# Side-chain swaps in a nanobody against a UPF0033 domain-containing protein

The target is a UPF0033 domain-containing protein from Eubacteriales.

Target sequence: MLGRQVKNMKEVDARGLSCPEPLMLTAEALKNANGPIKVLVSEPHQKTNIEKFAKDKGKKATSTEKGSEFEIVIE

Starting nanobody, numbered sequentially rather than by an antibody scheme: EVQLVESGGGVVQPGGSLRLSCAASGFTISEYPMYWYRQAAGIERELIAYISPSEIIYYVDSVKGRFTISRDNSENTMYLQMNSLRAEDTGLYYCARLIKLVFDSSGDGPNEKHWGQGTLVTVSS

Structure prediction before any mutation:
């Protein structure tokens, strides 16, 4: 097999929420996750803050722009 | 039916203390992110404190060291202990619950909150 796919990835839908809510919800999800999580946000500053938070926790963040929204996978 | 009822507001002098309560019904308070907001006259609501199911806690800088959020799961009630109160803390205080901590159904609407009615805090000499 080329790689293992992560099933049932926990998702945090923080689109439409204001700072600092997306970050706080991401922190809760990371505390309880047994694997990668996916975070959805609506603003570039929220994406940047979540990427910084993930890096500060020793995690890898991979961001994708989806139209005007952002998807961040933290693993 | 989800219901949030704030109480404990009142008039106090600067430097005084109040303890606000947020009694919840229709849900288990420890299963949801819970929020305290305040609103001064003519200003939008300001998030001032947050507690997560895993007890991750946030305070806005202006209240750190003076305010303490907590909850009592046996009473299904959240609290805000407010010490060293200042005139700038005057406002209507709301508790709130996130309607859902969403799981993926891509394209779902944004998270919204259930709000209480508010309790008034007035800090004046």
């Amino acid at each position: 097999m080329l790689g293992r796919q992560v099933k049932n990835m926990k998702e945090v839908d923080a689109r439409g929420l204001s700072c600092p809510e997306p970050l706080m919800l991401t922190a809760e999800a990371l505390k309880n996750a047994n694997g990668p999580i996916k975070v959805l946000v609506s603003e570039p500053h929220q994406k940047t803050n979540i990427e910084k938070f993930a890096k500060d926790k020793g995690k890898k963040a991979t961001s994708t722009e989806k139209g005007s929204e952002f998807e961040i996978v933290i693993e | 039916e989800v219901q949030l009822v704030e109480s404990g507001g009142g008039v106090v002098q600067p430097g005084g203390s109040l303890r606000l309560s947020c009694a919840a019904s229709g849900f288990t308070i420890s299963e949801y992110p819970m929020y305290w907001y305040r609103q001064a006259a003519g200003i939008e609501r300001e998030l001032i404190a947050y507690i997560s199911p895993s007890e991750i806690i946030y305070y806005v800088d202006s209240v750190k060291g003076r305010f303490t959020i907590s909850r009592d799961n046996s009473e299904n009630t959240m609290y805000l202990q407010m010490n060293s109160l200042r005139a700038e803390d005057t406002g209507l205080y709301y508790c709130a619950r996130l309607i859902k901590l969403v799981f993926d159904s891509s394209g779902d609407g944004p998270n919204e909150k259930h709000w209480g009615q508010g309790t008034l805090v007035t800090v004046s000499s």

All structures and effects on binding are computed predictions, not measurements.

Step 1. Glu31Arg reverses the charge of a binder CDR1 residue that has no steady contact with the target. Of the two designs, the variant is the better predicted binder, and it becomes the template, the design carried forward until another beats it. Arg31 makes no lasting contact either, so contacts do not explain the gain.

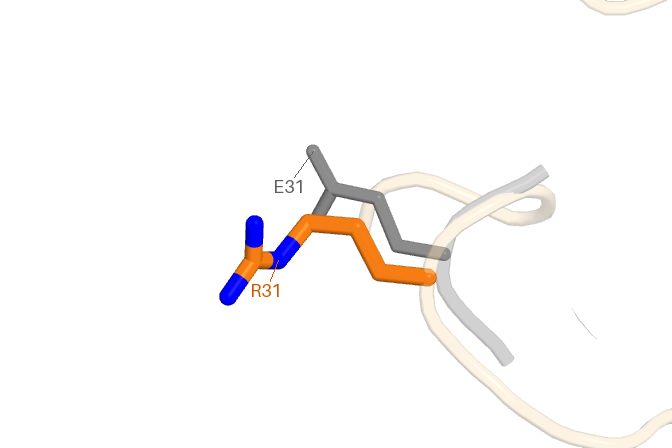
Glu31Arg, with the old side chain gray and the new one orange; target residues, blue in close-ups, are too distant to be drawn here. These views use one predicted model apiece and draw its polar contacts as dashes; the description keeps to bonds found in a majority of the models.

Step 2. Ser105Thr adds a methyl group to a CDR3 residue resting against target Glu11. In predicted binding, this is a setback from the template. Thr105 only grazes target Glu11 and Asp13, although binder Leu98 gains contact with target Leu25. A branched side chain may fit poorly here.

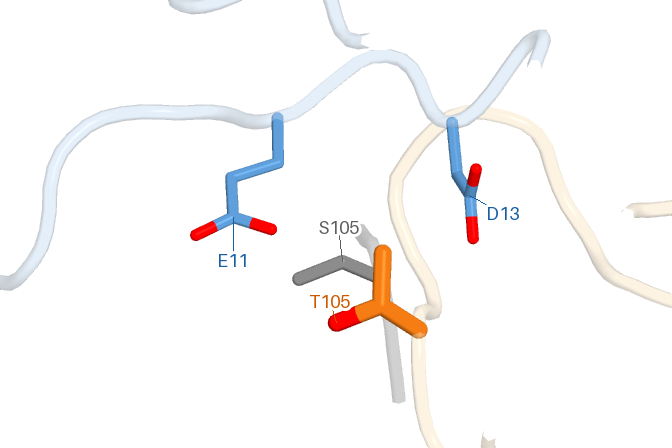
Ser105Thr beside target Glu11 and Asp13.

Step 3. Ile56Trp enlarges a CDR2 residue lying against target Ala27, Glu28 and Lys31. Compared with the template, the computed outcome is strongly negative for binding. No reliable binding pose emerges, perhaps because the indole is too bulky for this stretch of helix.

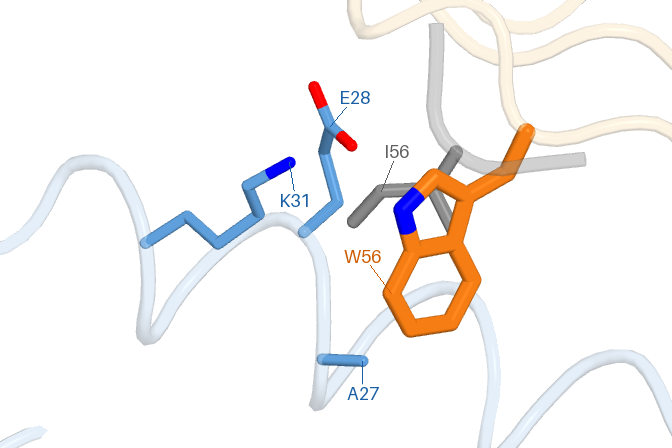
Ile56Trp with target Ala27, Glu28 and Lys31.

Step 4. Tyr58Pro replaces a CDR2 ring that covers target Pro20 and Met24. With this swap made, the template is expected to remain by far the better binder. The variant cannot be placed with confidence. Proline removes the aromatic surface and may also distort the binder's strand.

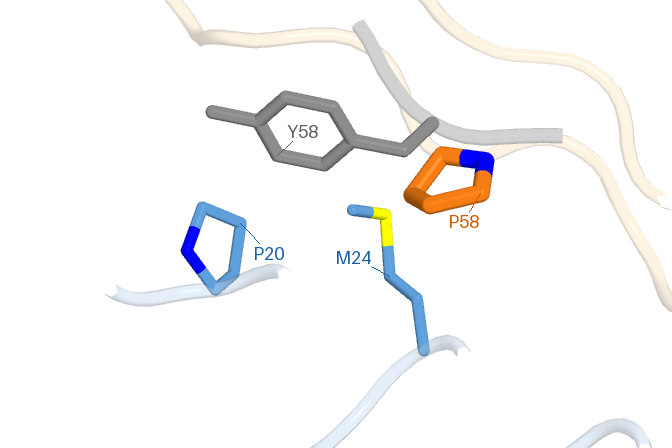
Tyr58Pro, laid onto the earlier design's pose, with target Pro20 and Met24.

Step 5. Tyr35Asn shortens a CDR1 residue that lies against target Glu21 and hydrogen-bonds to it. Of the two, the template is the better predicted binder. Asn35 hardly reaches Glu21, and new contacts from binder Leu98 and Val102 to target Leu25 and Val12 apparently do not compensate.

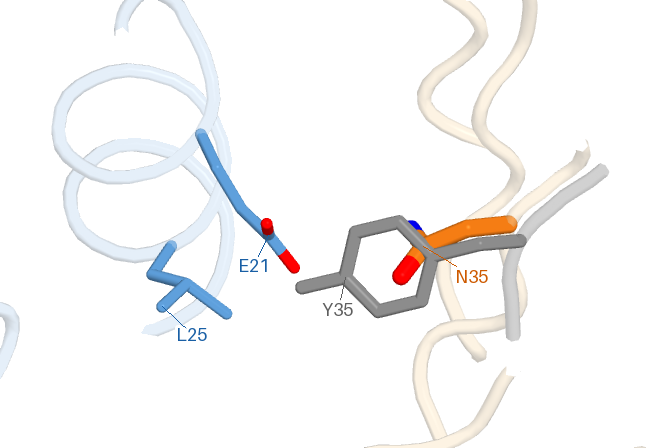
Tyr35Asn near target Glu21 and Leu25.

Step 6. Ile99Asn puts a polar amide at a CDR3 position with no steady target contact. In predicted binding, this is a large improvement, and the variant becomes the template. Asn99 has no steady partner either, but binder Leu98, Val102 and Phe103 gain contacts with target Leu25, Glu28 and Asn32, respectively, while binder Tyr37 loses a hydrogen bond to target Glu21. The swap probably acts indirectly, letting the loop settle against the helix.

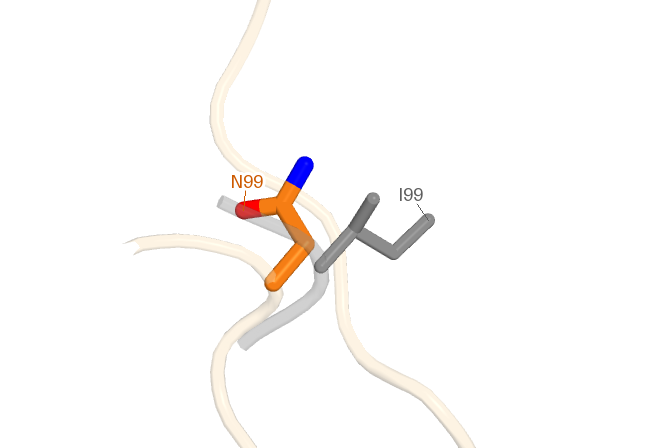
Ile99Asn, with no target residue close enough to be drawn.

Step 7. Phe103Ser removes a CDR3 ring nestled among target Lys10, Val12, Ala29, Asn32 and Ala33. Against the template, the computed effect on binding is negative. Ser103 merely brushes Lys10, and binder Asp104 loses its salt bridge to Lys10 and its backbone hydrogen bond to target Glu11. The ring likely anchors the loop between the target's strand and helix.

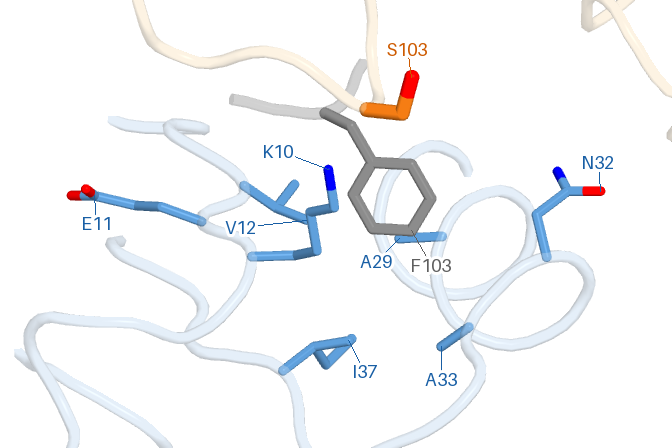
Phe103Ser among target Lys10, Val12, Ala29, Asn32 and Ala33.

Step 8. Tyr35Arg replaces the tyrosine hydrogen-bonded to target Glu21 with a positive side chain. The swap leaves the template far ahead as a predicted binder. No dependable pose is found, although the charges are complementary. Together with Tyr35Asn, this suggests that the site needs tyrosine's shape and hydroxyl placement.

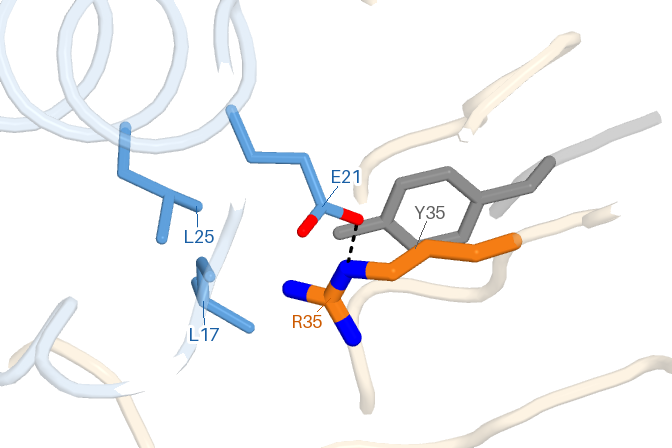
Tyr35Arg with target Leu17, Glu21 and Leu25.

Step 9. Lys100Arg keeps the charge of a CDR3 residue salt-bridged to target Asp13. Of the pair, the template is predicted to bind better. Arg100 retains the bridge, but binder Phe103 leaves target Asn32, and binder Asp104 loses its links to target Lys10 and Glu11. The larger guanidinium group may displace the loop.

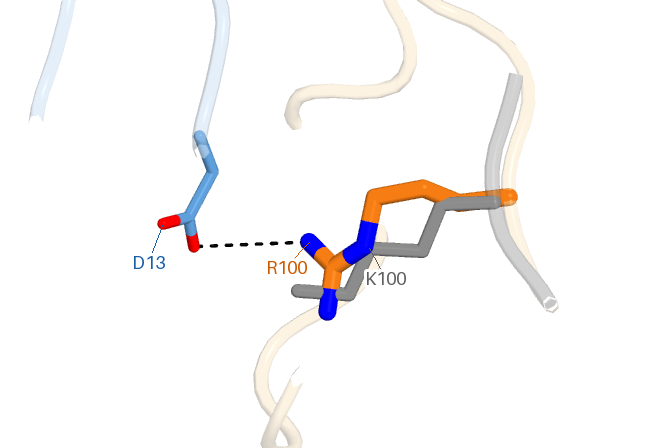
Lys100Arg beside target Asp13.

Step 10. Asn111His alters a CDR3 residue that hydrogen-bonds to the backbone of target Asp13 and Arg15 and touches Leu17. In modelled binding, this falls far behind the template. His111 keeps only the Arg15 bond and lies against target Gly16 and Leu17. Binder Lys100 and Asp104 also lose their salt bridges, suggesting that the amide's paired bonds help position the loop.

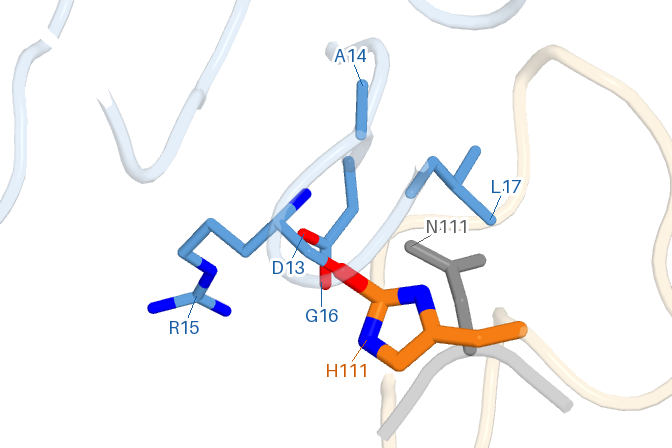
Asn111His with target Asp13, Arg15, Gly16 and Leu17.

Step 11. Pro53Val replaces a CDR2 proline that sits against target Glu28. Relative to the template, the computed result for binding is sharply negative. Val53 scarcely meets Glu28, binder Leu98 shifts from target Leu25 to Leu17, and binder Asp104 loses its salt bridge. Proline's rigidity probably holds CDR2 in a shape that seats the whole binder.

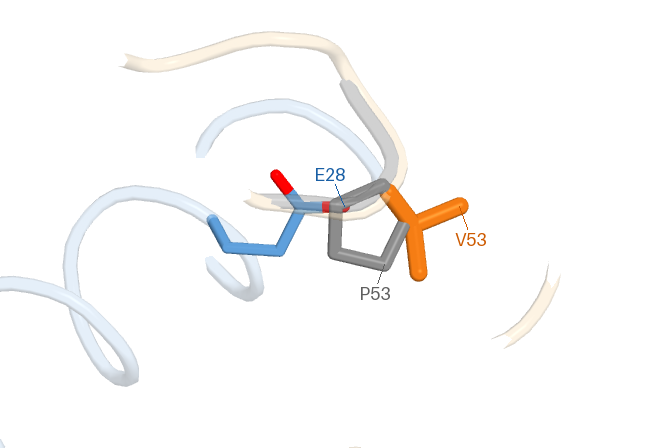
Pro53Val next to target Glu28.

Step 12. Ser105Glu changes a serine that, in the current template, hydrogen-bonds to the backbone of target Asp13. With this swap, the template is expected to be much the stronger binder. Glu105 loses that bond and only skims target Glu11, whose backbone bond with binder Asp104 also disappears. Extra length is a likely cause, perhaps worsened by the nearby acidic residues.

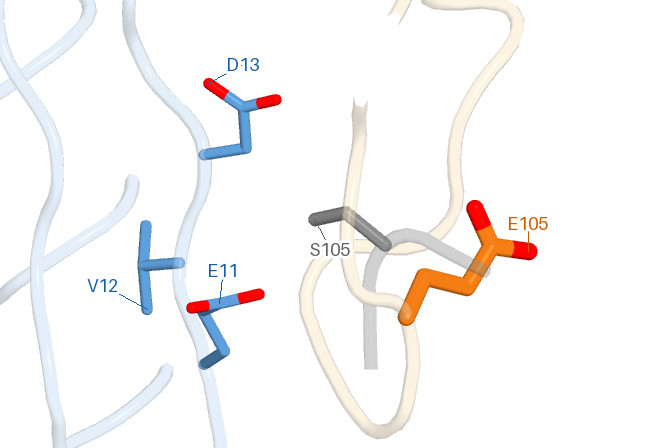
Ser105Glu with target Glu11, Val12 and Asp13.

Step 13. Asp104Tyr replaces the CDR3 residue that forms a salt bridge with target Lys10 and a backbone-to-backbone hydrogen bond with Glu11. Between the two, the prediction favors the template. Tyr104 keeps the backbone bond, and binder Ser106 adds a hydrogen bond to Glu11, so the missing charge pair is the likely cost.

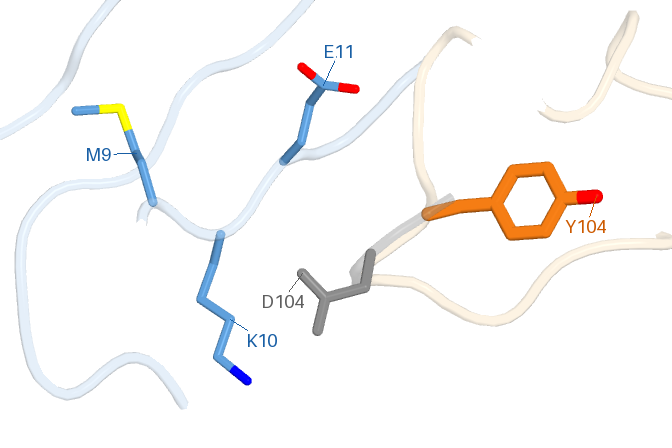
Asp104Tyr alongside target Met9, Lys10 and Glu11.

Step 14. Asn111Lys exchanges the amide bonded to the backbone of target Asp13 and Arg15 for a long, positive side chain. For predicted binding, this is a large decline from the template. Lys111 forms a salt bridge with Asp13 while binder Lys100 loses its own, and the new charge lies close to that of Arg15. As with histidine, losing the paired backbone bonds probably matters.

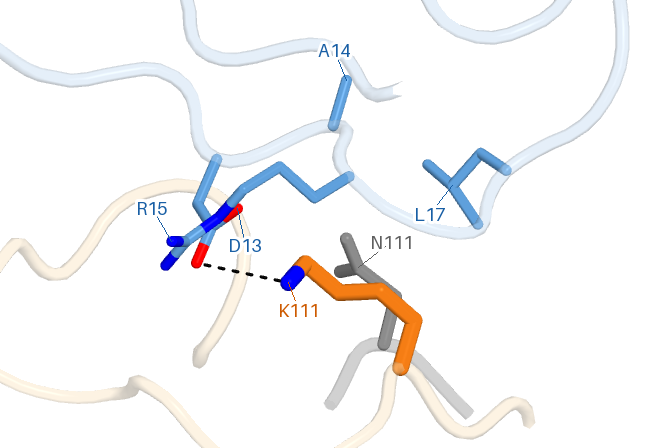
Asn111Lys near target Asp13, Ala14, Arg15 and Leu17.

Step 15. Val102Lys puts a charge at a CDR3 position in contact with target Val12, Leu25 and Glu28. Computed against the template, the outcome for binding is heavily negative. Lys102 finds no steady partner, and binder Phe103 loses target Asn32 and Ala33. This largely nonpolar patch seems to need a compact hydrophobic group, despite the adjacent glutamate.

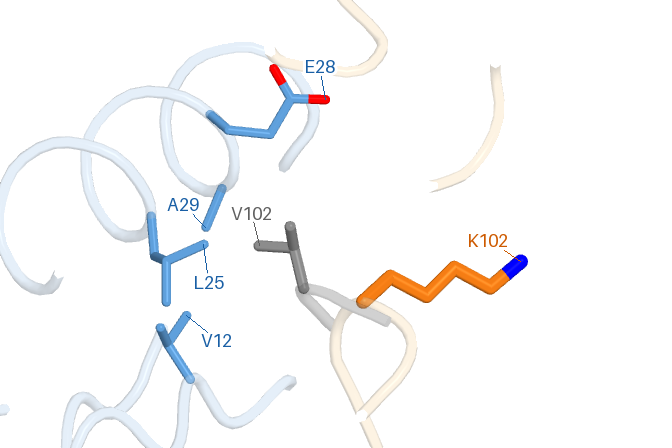
Val102Lys with target Val12, Leu25, Glu28 and Ala29.

Step 16. Ser105Val removes the hydroxyl that bonds to the backbone of target Asp13. After this swap, the template remains the better predicted binder. Val105 rests on target Glu11, but the Asp13 bond is gone, as are both links made by binder Asp104. Since threonine also fared worse despite its hydroxyl, serine's small size appears to count too.

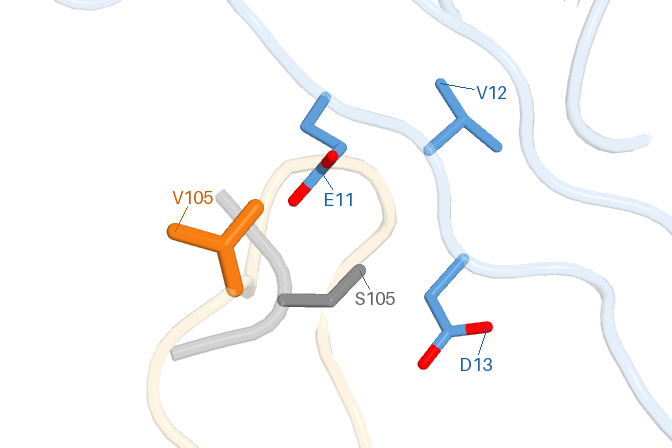
Ser105Val beside target Glu11, Val12 and Asp13.

Step 17. Tyr50Asp replaces a CDR2 ring lying on target Met24 with a short acid. Of the two, the template is by far the better predicted binder. The variant has no trustworthy pose. Aspartate probably leaves the methionine uncovered and may be repelled by target Glu21.

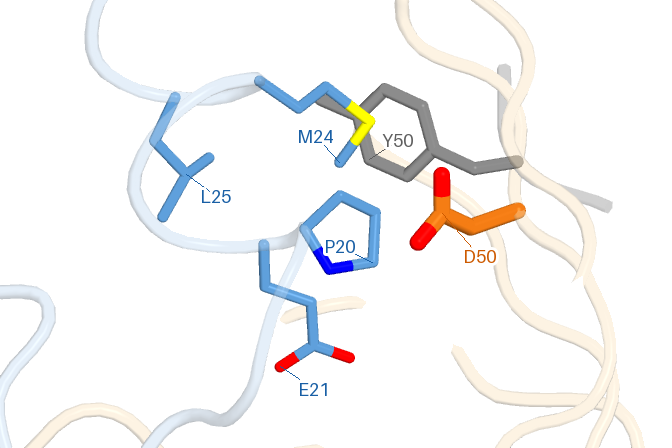
Tyr50Asp with target Pro20, Glu21, Met24 and Leu25.

Step 18. Ser54Phe changes a CDR2 residue that hydrogen-bonds to target Glu28 and Asn32 through its side chain, and to Glu28 and Lys31 through its backbone. In predicted binding, this is a large loss relative to the template. Phe54 keeps the backbone bonds and leans on Glu28 and Asn32, while binder Asp104 loses both its links. Nonpolar contact seems a poor substitute for the hydroxyl's bonds.

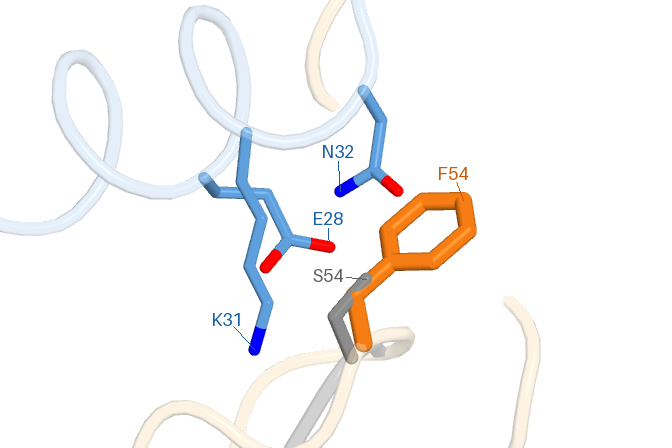
Ser54Phe among target Glu28, Lys31 and Asn32.

The best design carries Glu31Arg and Ile99Asn. It is predicted to bind far better than the starting nanobody, and its interface is modelled with confidence.

Final sequence: EVQLVESGGGVVQPGGSLRLSCAASGFTISRYPMYWYRQAAGIERELIAYISPSEIIYYVDSVKGRFTISRDNSENTMYLQMNSLRAEDTGLYYCARLNKLVFDSSGDGPNEKHWGQGTLVTVSS

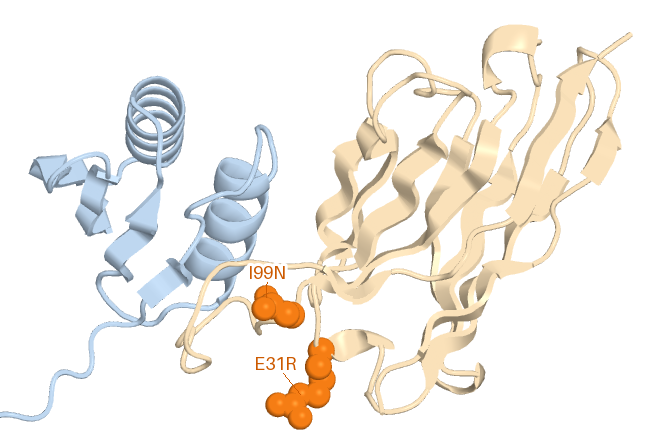
The whole final complex, with the target pale blue, the binder pale orange and the Glu31Arg and Ile99Asn side chains as orange spheres.

Along the target's helix, the predictions favor binder tyrosines at 35, 50 and 58 to meet target Pro20, Glu21 and Met24. Around target Glu28, they favor a rigid Pro53, a small hydrogen-bonding Ser54 and a moderately sized Ile56. In CDR3, hydrophobic Val102 and Phe103 span helix and strand, Lys100 and Asp104 pair with target Asp13 and Lys10, and compact, polar Ser105 and Asn111 bond to the target's backbone.

The predictions disfavor removing these rings, enlarging the small polar residues, or adding a charge at a contact site merely because an opposite one lies nearby. Both predicted gains come from binder positions without steady target contact, Arg31 and especially Asn99, which appears to help its neighbors fit.